# Mutating a minibinder against methylmalonyl-CoA epimerase

The target is methylmalonyl-CoA epimerase from Actinomycetota, an enzyme that interconverts the two epimers of methylmalonyl-CoA.

Target sequence: MTFIEGIGLRRIDHVGIAVPDLGAALEWYEGALGGREVHREVNEAQGVVEAMVAWPEGGAQVQLLAPLDETSPIAKFIGSKGPGLQQLAFTVADVDAAAAALRERGARVLYDEARQGTGGSRINFVHPKDAGGVLVELVEPA

Starting binder, a helical design of 87 residues: PSARENAKRLLRLASILLEVIRWDLENGSPPEQVEKLFEQLFDAFRRIERALRSPDLTPEDVREFRERLESYKRQGAGLAEAERRRQ

Here is the predicted structure of the unmutated complex.
Amino acid sequence: MTFIEGIGLRRIDHVGIAVPDLGAALEWYEGALGGREVHREVNEAQGVVEAMVAWPEGGAQVQLLAPLDETSPIAKFIGSKGPGLQQLAFTVADVDAAAAALRERGARVLYDEARQGTGGSRINFVHPKDAGGVLVELVEPA
Amino acid sequence: PSARENAKRLLRLASILLEVIRWDLENGSPPEQVEKLFEQLFDAFRRIERALRSPDLTPEDVREFRERLESYKRQGAGLAEAERRRQ
Repeated sequence: MTFIEGIGLRRIDHVGIAVPDLGAALEWYEGALGGREVHREVNEAQGVVEAMVAWPEGGAQVQLLAPLDETSPIAKFIGSKGPGLQQLAFTVADVDAAAAALRERGARVLYDEARQGTGGSRINFVHPKDAGGVLVELVEPA
Repeated sequence: PSARENAKRLLRLASILLEVIRWDLENGSPPEQVEKLFEQLFDAFRRIERALRSPDLTPEDVREFRERLESYKRQGAGLAEAERRRQ
């Protein structure tokens, strides 16, 4: 399987973690694990308020995802699976090309066109059933 | 969802947006990001205004929700002034 070569994946951008309360999660990731919140945003289309946590050495970040209300997909995730790892995101050079390559291989890419992501990025998603049970996000940095 | 529940959800959204804008201003977020958040906030305010016109809300609900909306608008105006100063 050559997904990385054929899709243009570069690195893990972040892991997304569904949490019931953003503040409590930040206390853990900053206080216990030494991270620093570097970005906060509301994404109404995805039903979340989110924070990005980074470490001094750089690398992949942690995205904390709290539901805006009970209709959020994140609230549904928590209700069915509990809080925890919700998504794995990869940096790509061209999200549209990666999406097209994945579709040619039979994977279900969720949006016909890329959407706005955190920090002005362009994003799309691979359905968990086609990604080993994990929601995969494709991130084209701004 | 009931008219009351819809109004409450929109008011909660507005309050979260205010908190995020405040964080972004305090942490030096790019102006274009803060501008996007203000657009979301003002859209939420317009949606609350429409929700408050529902005939399914009691006068007591409308009064309470209006007071919260006006408080949020005052907070938003203060944050907008802070944004103008840092630019």

The site on the target comprises strand residues E37, H39, R40, E41, V42 and V49, helix residue E44, and loop residues L68, D69 and T71. All structures and binding changes described here are computational predictions, not observations. Each variant is made from and compared with the current lead, which is initially the starting binder.

## 1. E39→R

Binder E39, in helix 2, has no lasting contact with the target. Does E39→R raise predicted binding?

Result: It does, and this variant becomes the current lead. The arginine has no lasting contact either, so the contacts do not explain the gain.

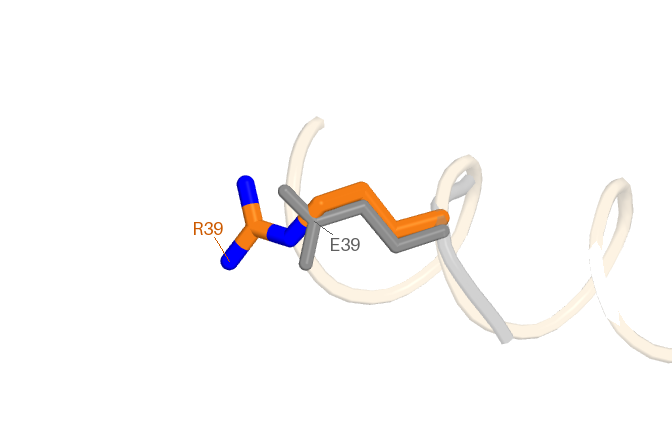
E39→R, with no target residue near enough to draw; close-ups show old side chains in gray, new ones in orange and target residues in blue. These views use one predicted model apiece and draw its polar contacts as dashes; the text counts only contacts that most of the models share.

## 2. W23→K

Binder W23, in helix 1, hydrogen-bonds to target E37 and lies against target E37, H39 and R40. Would W23→K be worth keeping for predicted binding?

Result: Not especially; predicted binding barely changes, and the current lead stays. The lysine touches only target R40. Binder D24 gains a hydrogen bond to that residue's backbone and binder Q33 settles against target H39, while binder R9 stops resting on target D69. These gains and losses may roughly cancel.

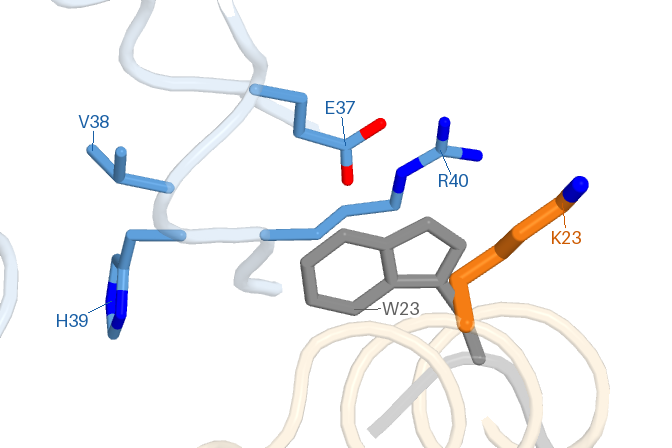
W23→K beside target E37, V38, H39 and R40.

## 3. I16→M, Q33→M and Q40→N

Binder I16, in helix 1, rests on target V49 and L68. In helix 2, binder Q33 and Q40 hydrogen-bond to the backbones of target R40 and V42, respectively. Do I16→M, Q33→M and Q40→N reduce predicted affinity?

Result: Yes, predicted affinity falls sharply, and the mutations are dropped. The binder cannot be placed reliably on the target. Methionine lacks glutamine's amide and asparagine has a shorter reach, so both backbone bonds may be lost, but no single mutation can be blamed.

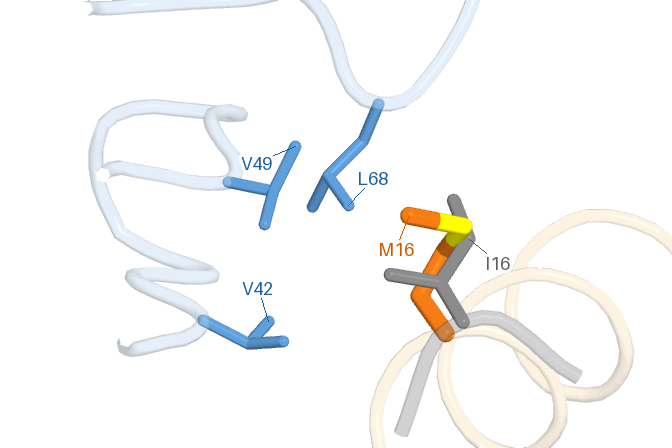
I16→M beside target V42, V49 and L68.

## 4. V20→K, D24→N and K36→T

In binder helix 1, V20 sits against target R40 and V42, and D24 grazes target R40. Binder K36, in helix 2, forms a salt bridge with target E41. True or false: with V20→K, D24→N and K36→T, the binder is predicted to bind less well than the current lead.

Result: True, by a wide margin, so the current lead stands. No dependable bound arrangement emerges. Placing lysine beside the positive target R40 and removing a salt bridge are both plausible costs, though this variant cannot separate them.

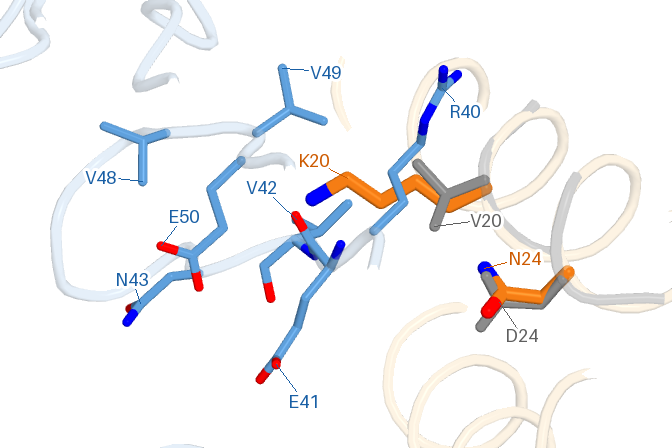
V20→K and D24→N, overlaid on the earlier design's pose, with target residues including R40, E41, V42 and V49.

## 5. V20→W

Binder V20 presents a small, branched side chain to target R40 and V42. Does V20→W raise predicted binding?

Result: It doesn't; predicted binding falls, and valine stays. Tryptophan reaches target R40, E41, V42 and V49. Binder R12 now leans on target L68, and binder D24 forms a salt bridge with target R40. However, binder L13 trades target E44 and L68 for V42, and binder R9 no longer rests on target D69. The large ring probably shifts the helix, gaining local contact at the expense of overall fit.

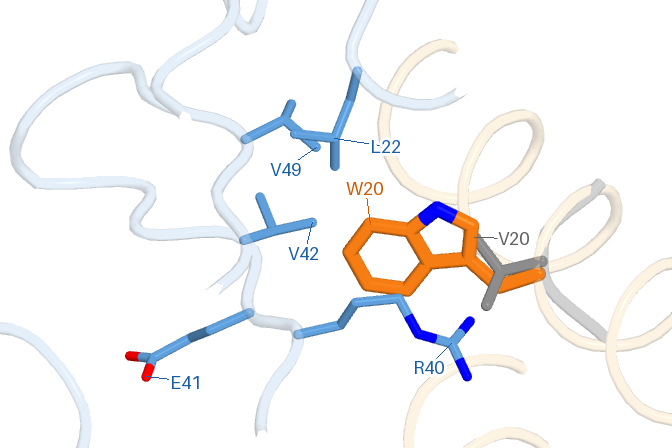
V20→W, with the old binder overlaid on the new pose, beside target L22, R40, E41, V42 and V49.

## 6. L13→V, L17→Q and R47→T

In binder helix 1, L13 touches target E44 and L68, and L17 touches target V42. Binder R47, in helix 2, forms a salt bridge with target E44. Would L13→V, L17→Q and R47→T be worth adopting for predicted binding?

Result: No, predicted binding declines steeply, and the binder's placement becomes uncertain. The variant shortens one hydrophobic side chain, makes another polar and removes a charge pair. Any of these could contribute.

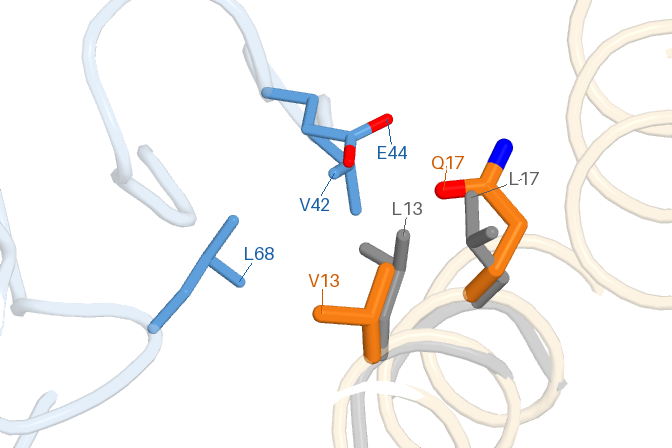
L13→V and L17→Q, overlaid on the earlier design's pose, with target V42, E44 and L68.

## 7. L17→N, L37→Y and Q40→E

These binder residues all meet target V42: L17 in helix 1 lies against it, while in helix 2 L37 brushes it and Q40 hydrogen-bonds to its backbone. Do L17→N, L37→Y and Q40→E reduce modelled affinity?

Result: Yes, modelled affinity drops greatly, and none is kept. There is no reliable complex to inspect. Lost hydrophobic contact, crowding by tyrosine and a new negative charge near target E41 are all possible causes.

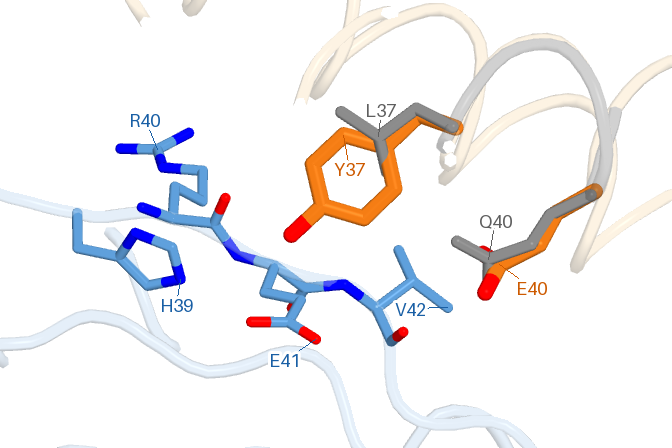
Q40→E and L37→Y, overlaid on the earlier design's pose, with target H39, R40, E41 and V42.

## 8. L13→D

Binder L13 extends from helix 1 to target E44 and L68. True or false: with L13→D, the binder is expected to bind less well than the current lead.

Result: True, predicted binding is far weaker, and leucine stays. The variant has no convincing position on the target. Aspartate probably offers too little nonpolar surface to target L68 while repelling target E44. Because it comes alone, this mutation shows that binder position 13 is itself sensitive.

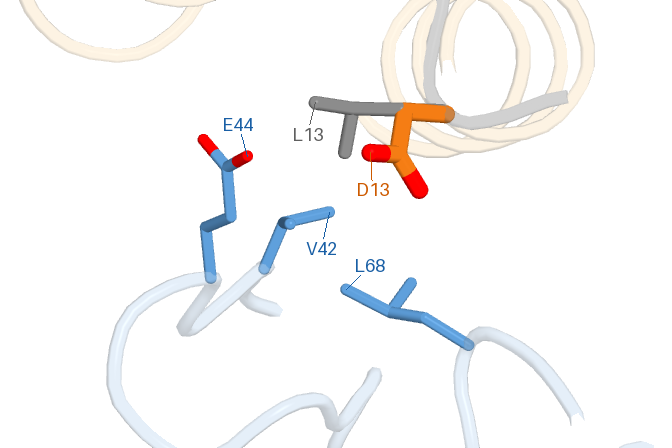
L13→D, overlaid on the earlier design's pose, with target V42, E44 and L68.

## 9. W23→K, D24→N and E64→D

Binder W23 contacts target E37, H39 and R40, and binder D24 only skims target R40. Binder E64, in helix 3, has no persistent target contact. Do W23→K, D24→N and E64→D raise predicted binding?

Result: They do, and all three join E39→R in the current lead. Binder K23 lies against target R40 despite their like charges, binder N24 hydrogen-bonds to that arginine's backbone, and binder D64 has no persistent contact.

W23→K alone is neutral in variant 2, which suggests that the other mutations matter, alone or in combination with it. D24→N is the likelier contributor, since an amide can both donate and accept hydrogen bonds. It is not isolated, however, and aspartate also bonds to that backbone in variant 2.

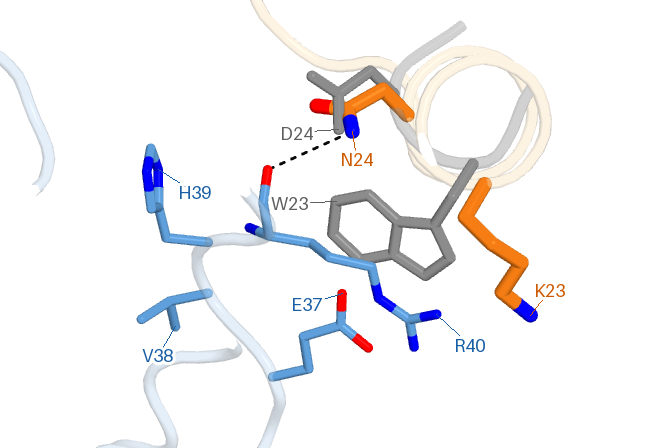
W23→K and D24→N beside target E37, V38, H39 and R40.

## 10. V20→Q, K23→E and N24→Y

Binder V20 touches target R40 and V42, binder K23 lies along target R40, and binder N24 bonds to its backbone. Would V20→Q, K23→E and N24→Y be worth keeping for computed binding?

Result: No, computed binding declines heavily, with no trustworthy bound structure. Glutamate could in principle pair with target R40. Any such benefit seems to be outweighed, perhaps by polarity at binder position 20 or by a bulky ring replacing the amide at 24.

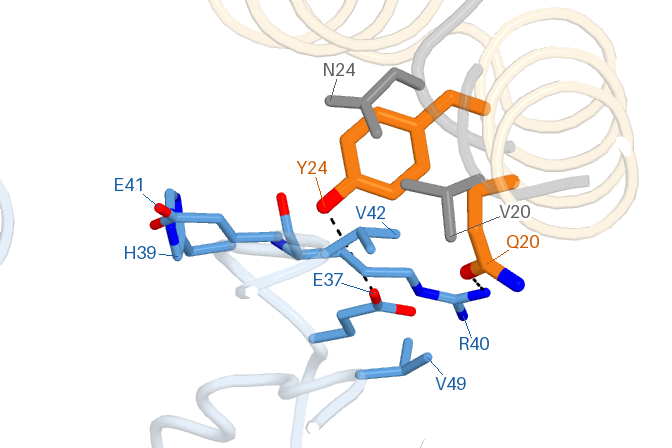
V20→Q and N24→Y beside target E37, H39, R40, E41, V42 and V49.

## 11. V20→M

In the current lead, V20 still nestles against target R40 and V42. Does V20→M reduce predicted affinity?

Result: Yes, predicted affinity falls a long way, and valine is retained. The binder's position is left unresolved. Methionine is hydrophobic too, so the likely problem is its greater length or its flexibility.

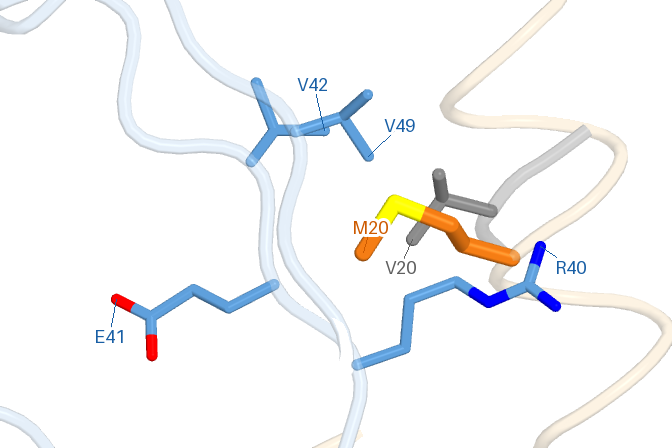
V20→M beside target R40, E41, V42 and V49.

## 12. R12→Y

Binder R12, in helix 1, makes only glancing contact with target L68. True or false: with R12→Y, predicted binding falls short of the current lead's.

Result: True, it is predicted to bind less well, and arginine stays. Tyrosine touches target L68 just as lightly, while binder I16 loses its contact with that leucine. The ring may disturb its neighbour's fit without adding anything in return.

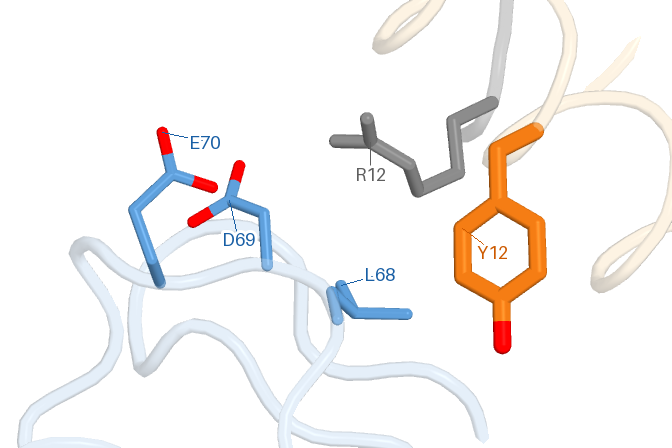
R12→Y beside target L68, D69 and E70.

## 13. L17→V

Binder L17, in helix 1, makes hydrophobic contact with target V42. Does L17→V raise modelled binding?

Result: It doesn't; modelled binding is flat, and the current lead keeps leucine. Valine still reaches target V42, which suggests that a smaller nonpolar side chain is sufficient here.

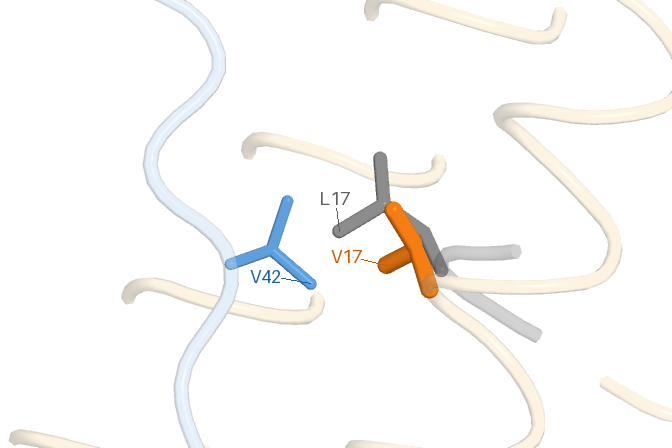
L17→V beside target V42.

## 14. Q33→H

In the current lead, Q33 in helix 2 only brushes target H39 and R40. Would Q33→H be worth keeping for predicted binding?

Result: Yes, predicted binding improves, and this variant becomes the current lead. Histidine lies against target H39 and E41 and hydrogen-bonds to the backbone of target R40. Its flat, polar ring probably suits this strand by supplying both contact surface and a hydrogen-bonding nitrogen.

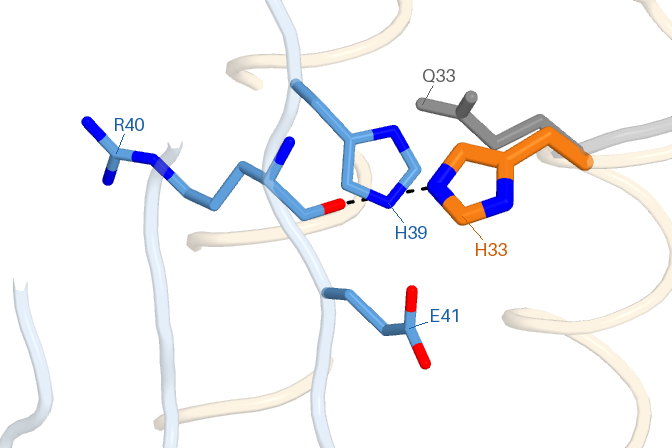
Q33→H beside target H39, R40 and E41.

## 15. A82→V

Binder A82, in helix 3, has no sustained contact with the target. Does A82→V reduce computed affinity?

Result: No, computed affinity stays about as it is, and the mutation is not carried forward. Valine makes no sustained contact either, which probably explains the lack of effect.

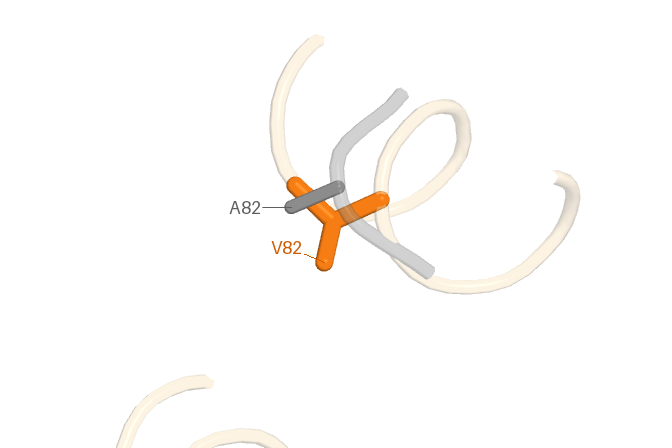
A82→V, with no target residue near enough to draw.

## 16. V20→W

Binder V20 contacts target R40 and V42, now in a design carrying K23, N24, H33 and D64. True or false: with V20→W, the binder is predicted to bind less well than the current lead.

Result: True, and by a large margin, so valine stays. Unlike variant 5, this one cannot be placed with confidence. The remodelled contacts around target R40 may leave less freedom to accommodate the ring.

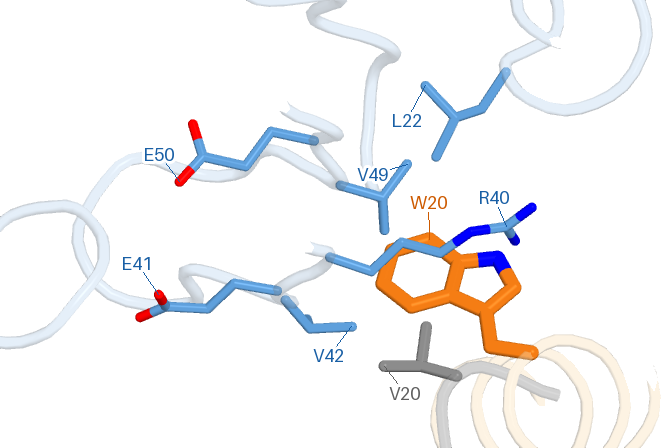
V20→W beside target L22, R40, E41, V42, V49 and E50.

## What the target wants from a binder

The best design is variant 14, which carries W23→K, D24→N, Q33→H, E39→R and E64→D. It is predicted to bind far better than the starting binder, and its interface is modelled with confidence.

Final sequence: PSARENAKRLLRLASILLEVIRKNLENGSPPEHVEKLFRQLFDAFRRIERALRSPDLTPEDVRDFRERLESYKRQGAGLAEAERRRQ

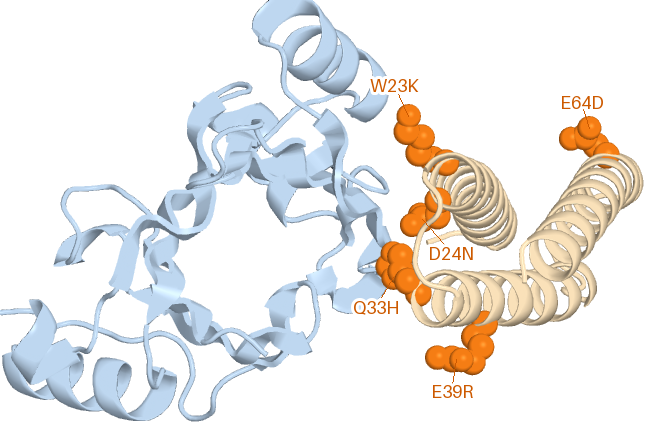
The whole final complex, with the target in pale blue, the binder in pale orange and side chains that differ from the start as orange spheres.

The predictions favor a hydrophobic stripe along binder helix 1, where L13, I16, L17 and V20 together cover target V42, V49 and L68. Binder position 20 does best with compact valine, whereas position 17 accepts leucine or valine.

They also favor polar side chains that reach the target's strand backbone: binder N24 and H33 bond to target R40, and binder Q40 to target V42. Of these, only the histidine's benefit is shown by a single mutation. Binder position 23 tolerates tryptophan or lysine. Around this core, binder R9, K36 and R47 form salt bridges with target D69, E41 and E44, respectively, so positive charge appears to suit these positions, although none is tested alone.

The predictions argue against methionine or tryptophan at binder position 20, aspartate at 13 and tyrosine at 12. They also disfavor every tested combination that puts a polar residue into the hydrophobic stripe.